# Mutating a minibinder against an SRPBCC family protein

The target is an SRPBCC family protein from Nocardioidaceae.

Target sequence: MRLFARGPVVPDEVLRRAGLPSGEKVLAACPTRDASWLLGTRTAFVAVPAEGEPTRIPWERVESADWSREDERLRVNEVGDFGHLRPVHIFTVDEPATLLPFVRERVTATVVLQRRVTVRGRQGLTVIGRRTPDGGEITWAYQLDPGLDPDDPEVRRLAEAGLRAAAEELGLS

Starting minibinder: DIVEKIIKQIESYGFEVDEKARKKIREAYDEAKKKGQPKQIPIKMKRKGKNYEVFMEIDAHDGKLYNLYYRKIN

The predicted pose of the binder on its target:
């Protein structure tokens, strides 16, 4: 069941504060420079700050993660609602160890369909369907190219048509 | 200048970045740099003669423009 090499040992206090569902195990982890911990479980990315409430992001709600070795900076982008800013989480990480490849594998494993929709010239949007590795309902999201107006009736119509076509491809409509 | 790079990216989408908008972008950049975290802001700008509220994320780290979208107002 191991997907990656061993990571750092997570302190017991951090595990308790993470508030993981019963039986859920940490499969990858790394500390940040500001004494928080980043955890990857079967179902979620969990950030446990030194103080305060943890942030839990189910894998189907993680759009991407990018790490810069030179700047020791990990950026985790959430899927946003159509026409809204996507939540972003920035961490200072000097040794992501097995966490980074684990996160990338989890995020990739959630994607069940991607469909590109052209709007004007090279500008368009992508309809993305994501599902947890355990199955369940598909979470649909859109990635609009920069400069598109989500309130433009044509953009909205094409997005809705693209979602309908994607759902039909999967046999859901 | 990182702020000018950000402004040029915004202009590449067709927005007119006036002096008021430039000031807001500079202030957001300075705050993001001070805190080490990106700053998400809305700014009113014109594009092709129409008014928009433009939502963007200013990141002092690399001068890239993230999380950009806009909606027409009025």
């Amino acid at each position: 069941m191991r997907l990656f090499a061993r990571g750092p040992v997570v302190p017991d206090e951090v595990l308790r504060r993470a508030g993981l569902p019963s039986g859920e195990k940490v499969l990858a982890a790394c500390p940040t420079r500001d004494a928080s911990w980043l955890l990857g479980t079967r179902t979620a990315f969990v950030a446990v700050p030194a103080e305060g409430e943890p942030t839990r992001i189910p894998w189907e709600r993680v759009e991407s993660a990018d790490w810069s070795r030179e700047d020791e900076r990990l950026r985790v982008n959430e899927v946003g609602d159509f026409g809204h800013l996507r939540p972003v989480h920035i961490f200072t990480v000097d040794e992501p160890a097995t966490l980074l490849p684990f996160v990338r594998e989890r995020v990739t494993a959630t994607v069940v369909l991607q469909r590109r929709v052209t709007v004007r010239g090279r500008q368009g949007l992508t309809v993305i369907g994501r599902r947890t590795p355990d199955g369940g309902e598909i979470t649909w999201a859109y990635q609009l190219d920069p400069g598109l107006d989500p309130d433009d009736p044509e953009v909205r119509r094409l997005a809705e048509a693209g979602l309908r076509a994607a759902a039909e491809e999967l046999g859901l409509s | 200048d990182i702020v000018e790079k950000i402004i040029k990216q915004i202009e590449s989408y067709g927005f007119e970045v006036d002096e008021k908008a430039r000031k807001k972008i500079r202030e957001a950049y300075d705050e993001a740099k001070k805190k080490g975290q990106p700053k998400q802001i809305p700014i009113k700008m014109k594009r092709k003669g129409k008014n928009y509220e433009v939502f963007m994320e200013i990141d002092a780290h690399d001068g890239k423009l993230y999380n950009l979208y806009y909606r027409k107002i009025n």

Every structure and outcome here is a computed view of the interface, and none is a laboratory measurement.

## Candidate 1: Y52F, D59E, K72T

With Y52F, D59E and K72T, the binder ranks lower than the starting design, which serves as the parent sequence. The mutations remove a hydroxyl from strand 2, lengthen an acidic loop residue by one carbon, and trade a strand 3 lysine for a short, neutral threonine.

Neither binder can be placed reliably on the target, so the loss cannot be traced to a contact. Any arrangement modelled for such a pair is tentative.

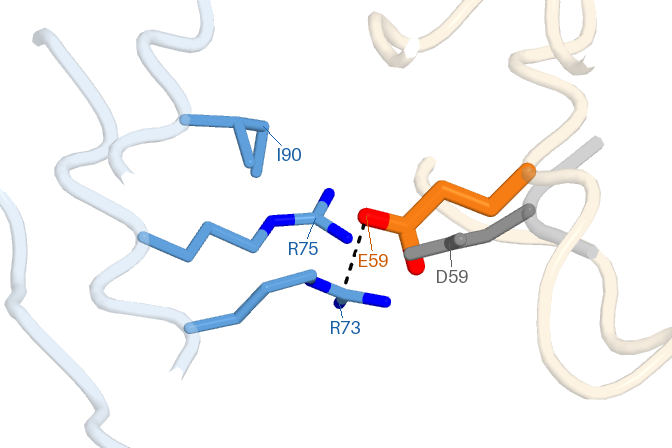
D59E with target Arg73, Arg75 and Ile90, showing the old side chain in gray, the new one in orange and target residues in blue. Dashes in these pictures mark polar contacts in a single prediction; the description keeps to bonds found in a majority of the models.

## Candidate 2: D59E, L68K, Y69F

Computed binding goes down when D59E is combined with L68K and Y69F. Besides the longer acid in its loop, the binder takes two adjacent changes in strand 3, where hydrophobic Leu68 becomes charged and Tyr69 loses its hydroxyl. The binding mode is again uncertain, so no one mutation can be blamed, and all three are dropped.

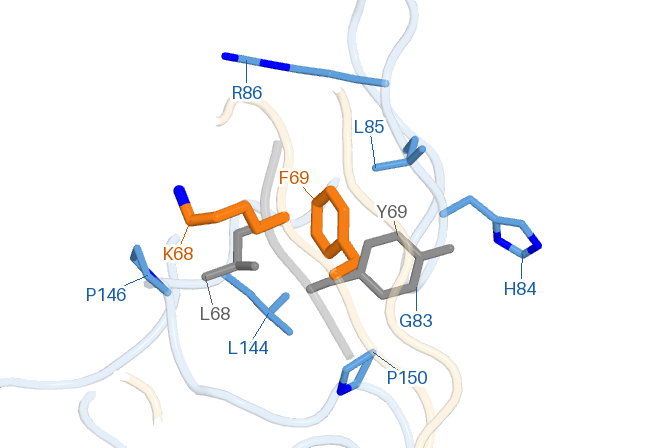
Y69F and L68K with target residues including His84, Leu85, Leu144, Pro146 and Pro150.

## Candidate 3: Y13V, E57I, N67F

Y13V, E57I and N67F together are predicted to destabilize the complex. Each puts a nonpolar side chain in place of one that can hydrogen-bond, in the binder's helix 1, strand 2 and strand 3 respectively. Hydrophobic surface generally helps when it has a matching patch to bury against, but no dependable placement emerges here. The parent sequence stays.

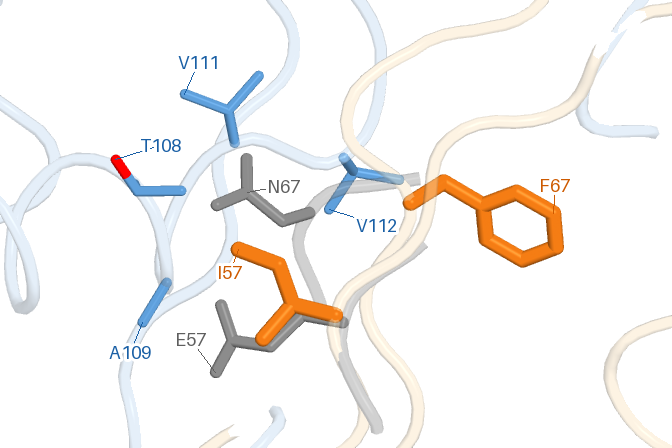
N67F and E57I with target Thr108, Ala109, Val111 and Val112, the old binder superimposed on the new pose.

## Candidate 4: Q37K, D59W, Y70K

The combination of Q37K, D59W and Y70K is a predicted loss. The binder gains lysines in a loop and in strand 3, and a bulky tryptophan replaces a loop aspartate, so its net charge shifts in the positive direction. Its position on the target remains unresolved, leaving no way to separate the effects of charge and size.

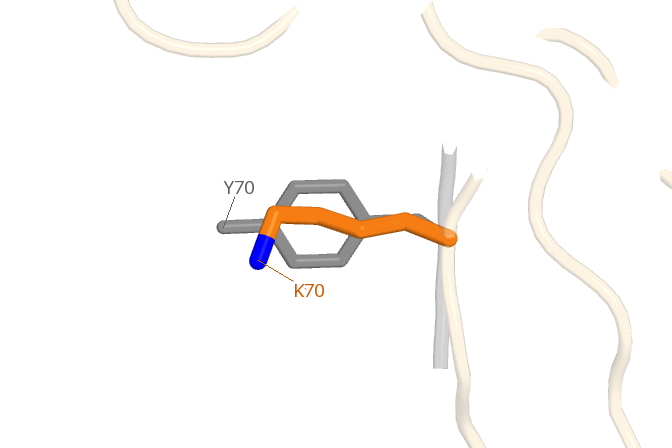
Y70K with the old binder superimposed on the new pose and no target residue near enough to draw.

## Candidate 5: Q37H, E57K, K72E

Predicted affinity falls with Q37H, E57K and K72E. One binder loop acquires a histidine, while charges are reversed in opposite directions on strands 2 and 3. Those reversals cancel overall but change where the charges lie. There are no trustworthy contacts to explain the result, and the candidate is discarded.

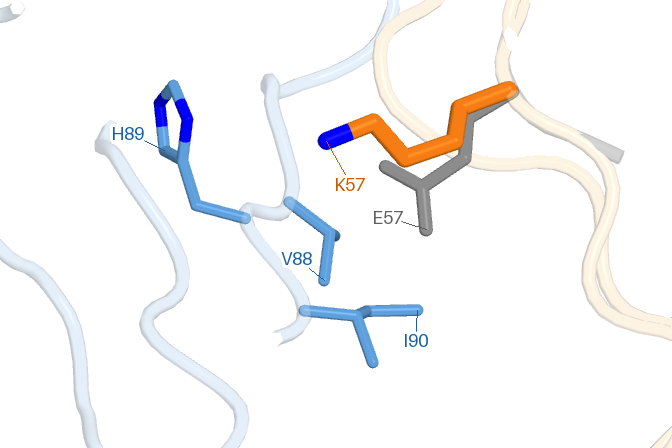
E57K with target Val88, His89 and Ile90, the old binder overlaid on the new pose.

## Candidate 6: Q40I, L68F, R71E

Carrying Q40I, L68F and R71E, this candidate ranks lower than the parent sequence, which is still the starting design. The binder loses an amide on strand 1, while strand 3 gains an aromatic ring and has a positive charge turned negative. The docking is too uncertain to show which change matters.

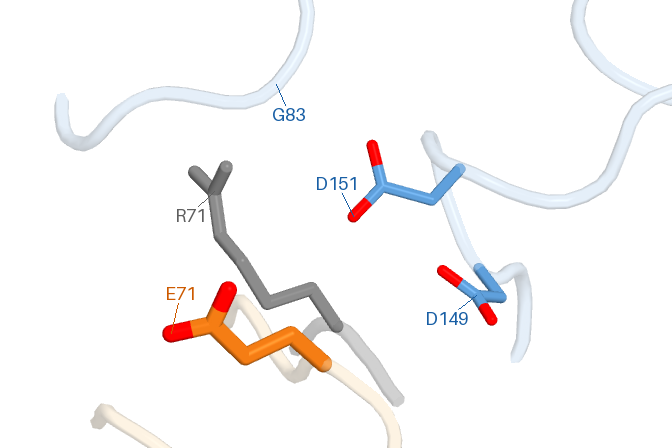
R71E with target Gly83, Asp149 and Asp151.

## Candidate 7: F55S, H61Y, N67Q

F55S, H61Y and N67Q bring a large predicted gain, and this candidate becomes the parent sequence. The binder now has a well-defined place on the target, and each new residue takes part.

Binder Ser55, on strand 2, sits against target Leu85. Binder Tyr61, in a loop, lies against target Asp71 and Arg73 and hydrogen-bonds to the aspartate. On strand 3, binder Gln67 contacts target Leu85 and Arg86, hydrogen-bonding to both the backbone and the side chain of that arginine.

One plausible reading is that the small serine leaves room for target Leu85, while tyrosine and glutamine reach polar partners more easily than the shorter histidine and asparagine. Because the mutations arrive together, this comparison cannot divide the credit.

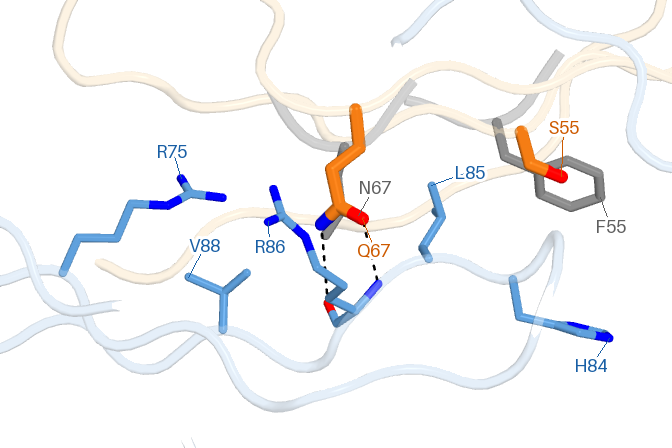
N67Q and F55S with target Arg75, His84, Leu85, Arg86 and Val88.

## Candidate 8: E57M, Y61D, L68V

With E57M, Y61D and L68V, computed binding goes down sharply, and the binder no longer has a reliable placement.

In the parent sequence, which is retained, binder Glu57 forms a salt bridge with target Arg75 that neutral methionine cannot make. Y61D removes the ring lying against target Asp71 and Arg73 and would put a negative charge near that aspartate. Binder Leu68 makes a backbone-to-backbone hydrogen bond with target Gly147, which valine could in principle keep. The first two mutations look more disruptive chemically, but none is tested alone.

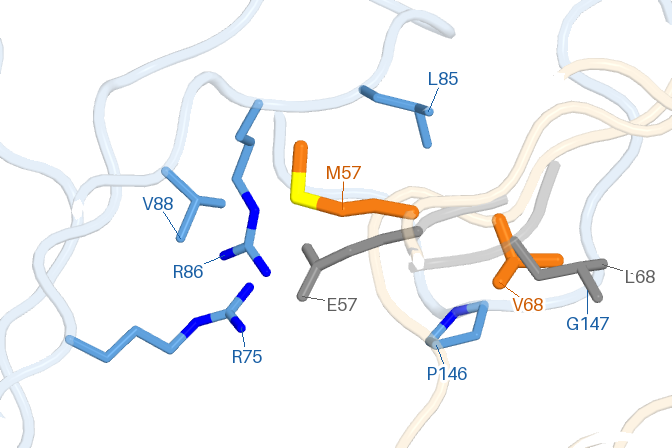
L68V and E57M overlaid on the earlier design's pose, with target Arg75, Leu85, Arg86, Val88, Pro146 and Gly147.

## Candidate 9: K24E

K24E alone is predicted to destabilize the complex severely and is rejected. Binder Lys24 lies in helix 2 and has no consistent contact with the target, yet with glutamate there the defined binding mode disappears.

The contacts do not explain this. Reversing the charge might disturb the binder's own fold or its longer-range electrostatics, or the prediction may simply be fragile for this parent sequence.

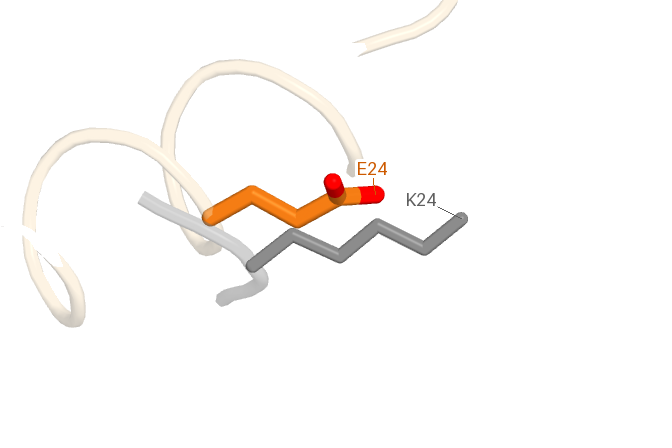
K24E, with no target residue close enough to show.

## Candidate 10: P42A, I43V, K48D

Predicted affinity rises with P42A, I43V and K48D, and all three are carried forward. Binder positions 42 and 43 are in strand 1 and position 48 is in a loop. None engages the target consistently, before or after.

Any explanation is therefore indirect. Alanine restores a backbone NH that proline lacks, valine suits a strand, and aspartate is common in turns, so the set may support the binder's sheet. The contacts offer no evidence either way.

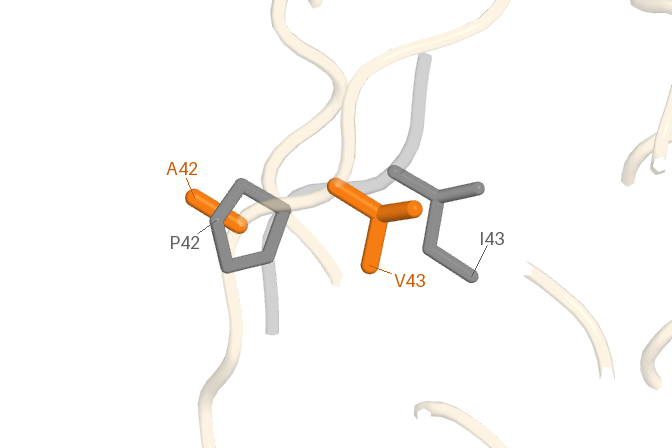
P42A and I43V, with no target residue near enough to draw.

## Candidate 11: L68K

On its own, L68K ranks lower than the new parent sequence and is not kept. Binder Leu68 only grazes target Leu85, whereas the lysine rests against target Pro146. Elsewhere, binder Tyr13 loses its contacts with target Pro146 and Gly147, and binder Pro38 loses contact with target Val88.

The leucine may matter mainly for keeping neighboring parts of the binder in position, a job a long, charged side chain could do poorly. The earlier candidates with lysine, phenylalanine or valine here also rank lower, though each carries other mutations.

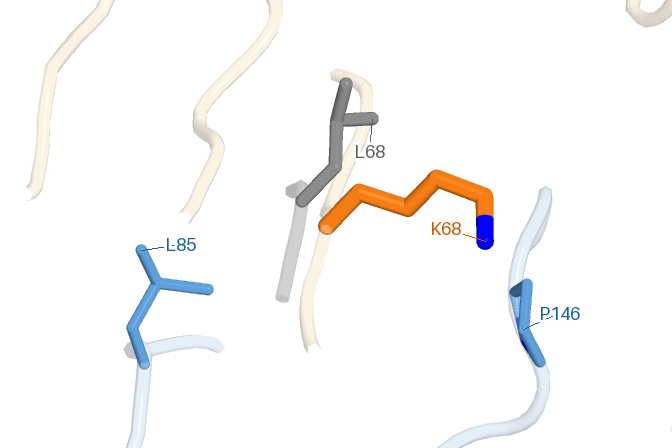
L68K with target Leu85 and Pro146.

## Candidate 12: Y70P

Y70P is predicted to stabilize the complex and joins the parent sequence. Binder Tyr70, on strand 3, contacts target Gly147 and Asp149 and hydrogen-bonds to the backbone of that glycine. Proline gives up the hydrogen bond and nestles against target Gly147 and Leu148.

Its neighbors change too. Binder Tyr69 trades a contact with target Gly83 for one with target Pro150, and binder Lys72 gains a backbone hydrogen bond to target Asp149. Proline often disrupts strands, but here its compact ring and restricted backbone may let this stretch follow the target loop more closely.

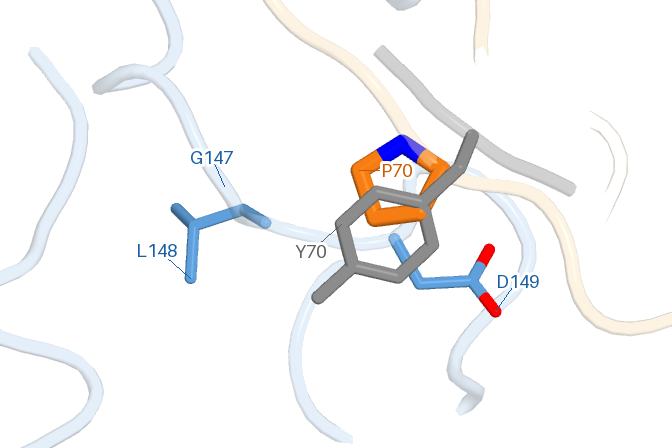
Y70P with target Gly147, Leu148 and Asp149.

## Candidate 13: Q67N

Q67N, a return to the starting residue, gives a predicted loss, so glutamine stays. Binder Asn67 still touches target Leu85 but loses the contact with target Arg86, including the hydrogen bond to its backbone. Binder Gln37 also loses its hydrogen bond to the backbone of target Ile90.

A new hydrogen bond from binder Arg47 to the backbone of target Gly147 and a salt bridge from binder Asp59 to target Arg75 do not make up the difference. Asparagine carries the same amide on an arm one carbon shorter, which suggests that reach is what counts. This isolates one mutation from candidate 7 and supports a contribution from Gln67, at least in the current background.

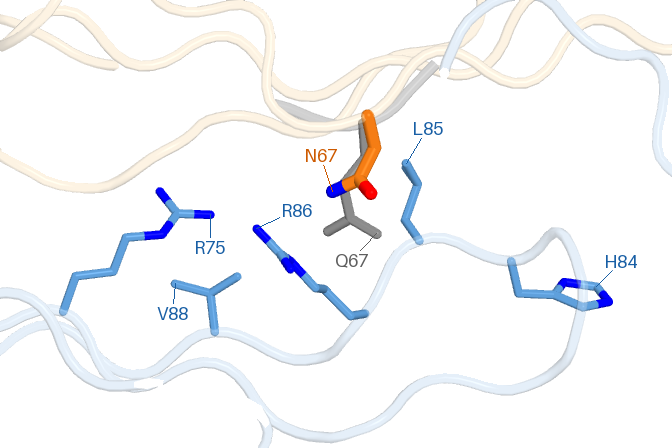
Q67N with target Arg75, His84, Leu85, Arg86 and Val88.

## Candidate 14: D1S

D1S leaves computed binding essentially unchanged, and the parent sequence keeps its aspartate. Neither residue makes a lasting contact with the target from the binder's N-terminus. Chain ends are often exposed and mobile, which may be why losing this charge matters so little.

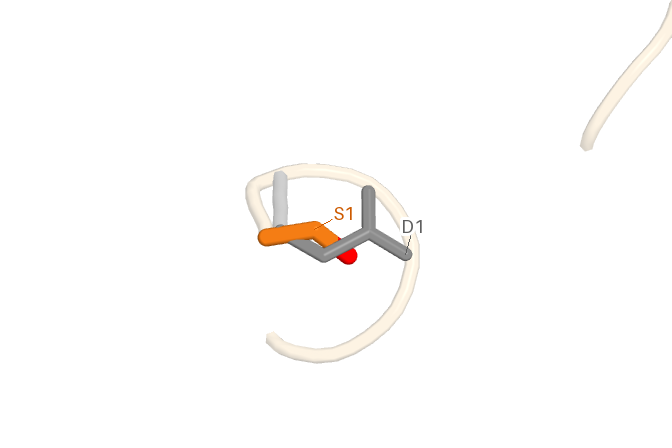
D1S, with no target residue close enough to show.

## Candidate 15: Q40D

With Q40D, predicted affinity falls, and the mutation is dropped. Binder Gln40, on strand 1, lies against target Leu85 and hydrogen-bonds to the backbone of target Arg86. Aspartate keeps only the leucine contact. It is shorter and, when charged, has no side-chain hydrogen bond donor, and either feature could explain the missing bond.

Binder Arg47 gains a hydrogen bond to the backbone of target Gly147, binder Asp59 a salt bridge with target Arg75, and binder Tyr69 a contact with target Gly83. As with Q67N, gains elsewhere appear not to offset a weaker hold on the target's Arg86 backbone.

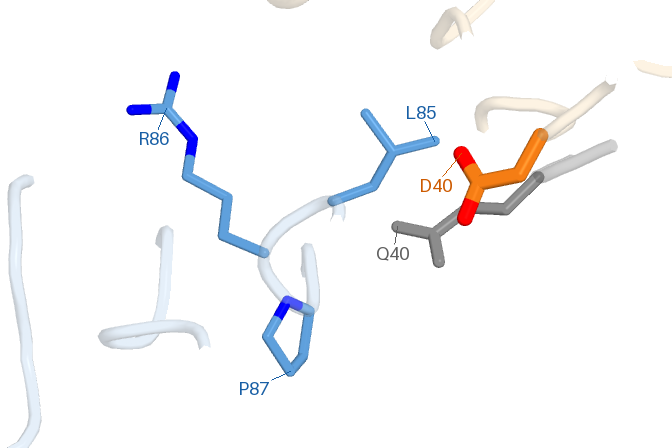
Q40D with target Leu85, Arg86 and Pro87.

## The resulting design

Candidate 12 is the best overall. It carries P42A, I43V, K48D, F55S, H61Y, N67Q and Y70P, ranks far higher than the starting design, and has a confidently predicted interface.

Final sequence: DIVEKIIKQIESYGFEVDEKARKKIREAYDEAKKKGQPKQIAVKMKRDGKNYEVSMEIDAYDGKLYQLYPRKIN

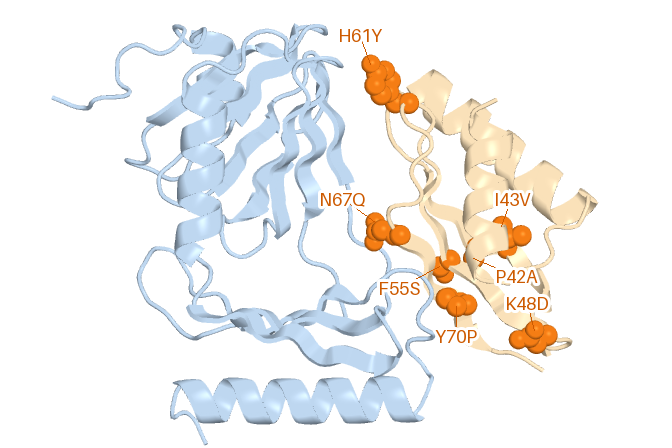
The whole final complex, with the target in pale blue, the binder in pale orange and side chains that differ from the start as orange spheres.

## What this target wants from a binder

The predictions favor a binder that surrounds target Leu85 and hydrogen-bonds to the backbone of target Arg86. Binder Gln40 and Gln67 each do both, and single mutations at these positions support a long, neutral amide. Binder Ser55 and Tyr69 also meet the leucine, while binder Gln37 and Pro38 extend the interface to target Val88 and Ile90.

Along the target loop from Leu144 to Asp151, the favored binder strand 3 has leucine at 68 and proline at 70, both supported by single mutations. Binder Leu68 and Lys72 make backbone hydrogen bonds there, binder Tyr13 and Tyr69 lay aromatic side chains against target Pro146 and Pro150 respectively, and binder Arg71 pairs with target Asp151.

Opposite target Arg75 and Arg73, the best model places acidic binder residues, Glu57 and Asp59, with binder Tyr61 hydrogen-bonding to target Asp71. The case for these residues, like that for binder Ser55, Tyr13, Tyr69 and Arg71, rests on modelled contacts and combined mutations, so it is less certain.

The predictions argue against shortening either glutamine at binder positions 40 and 67, placing lysine at 68, or combining E57M, Y61D and L68V. Away from the interface, they favor Ala42, Val43 and Asp48 as a set and strongly disfavor glutamate in place of binder Lys24, so a position with no steady contact should not be assumed free to change.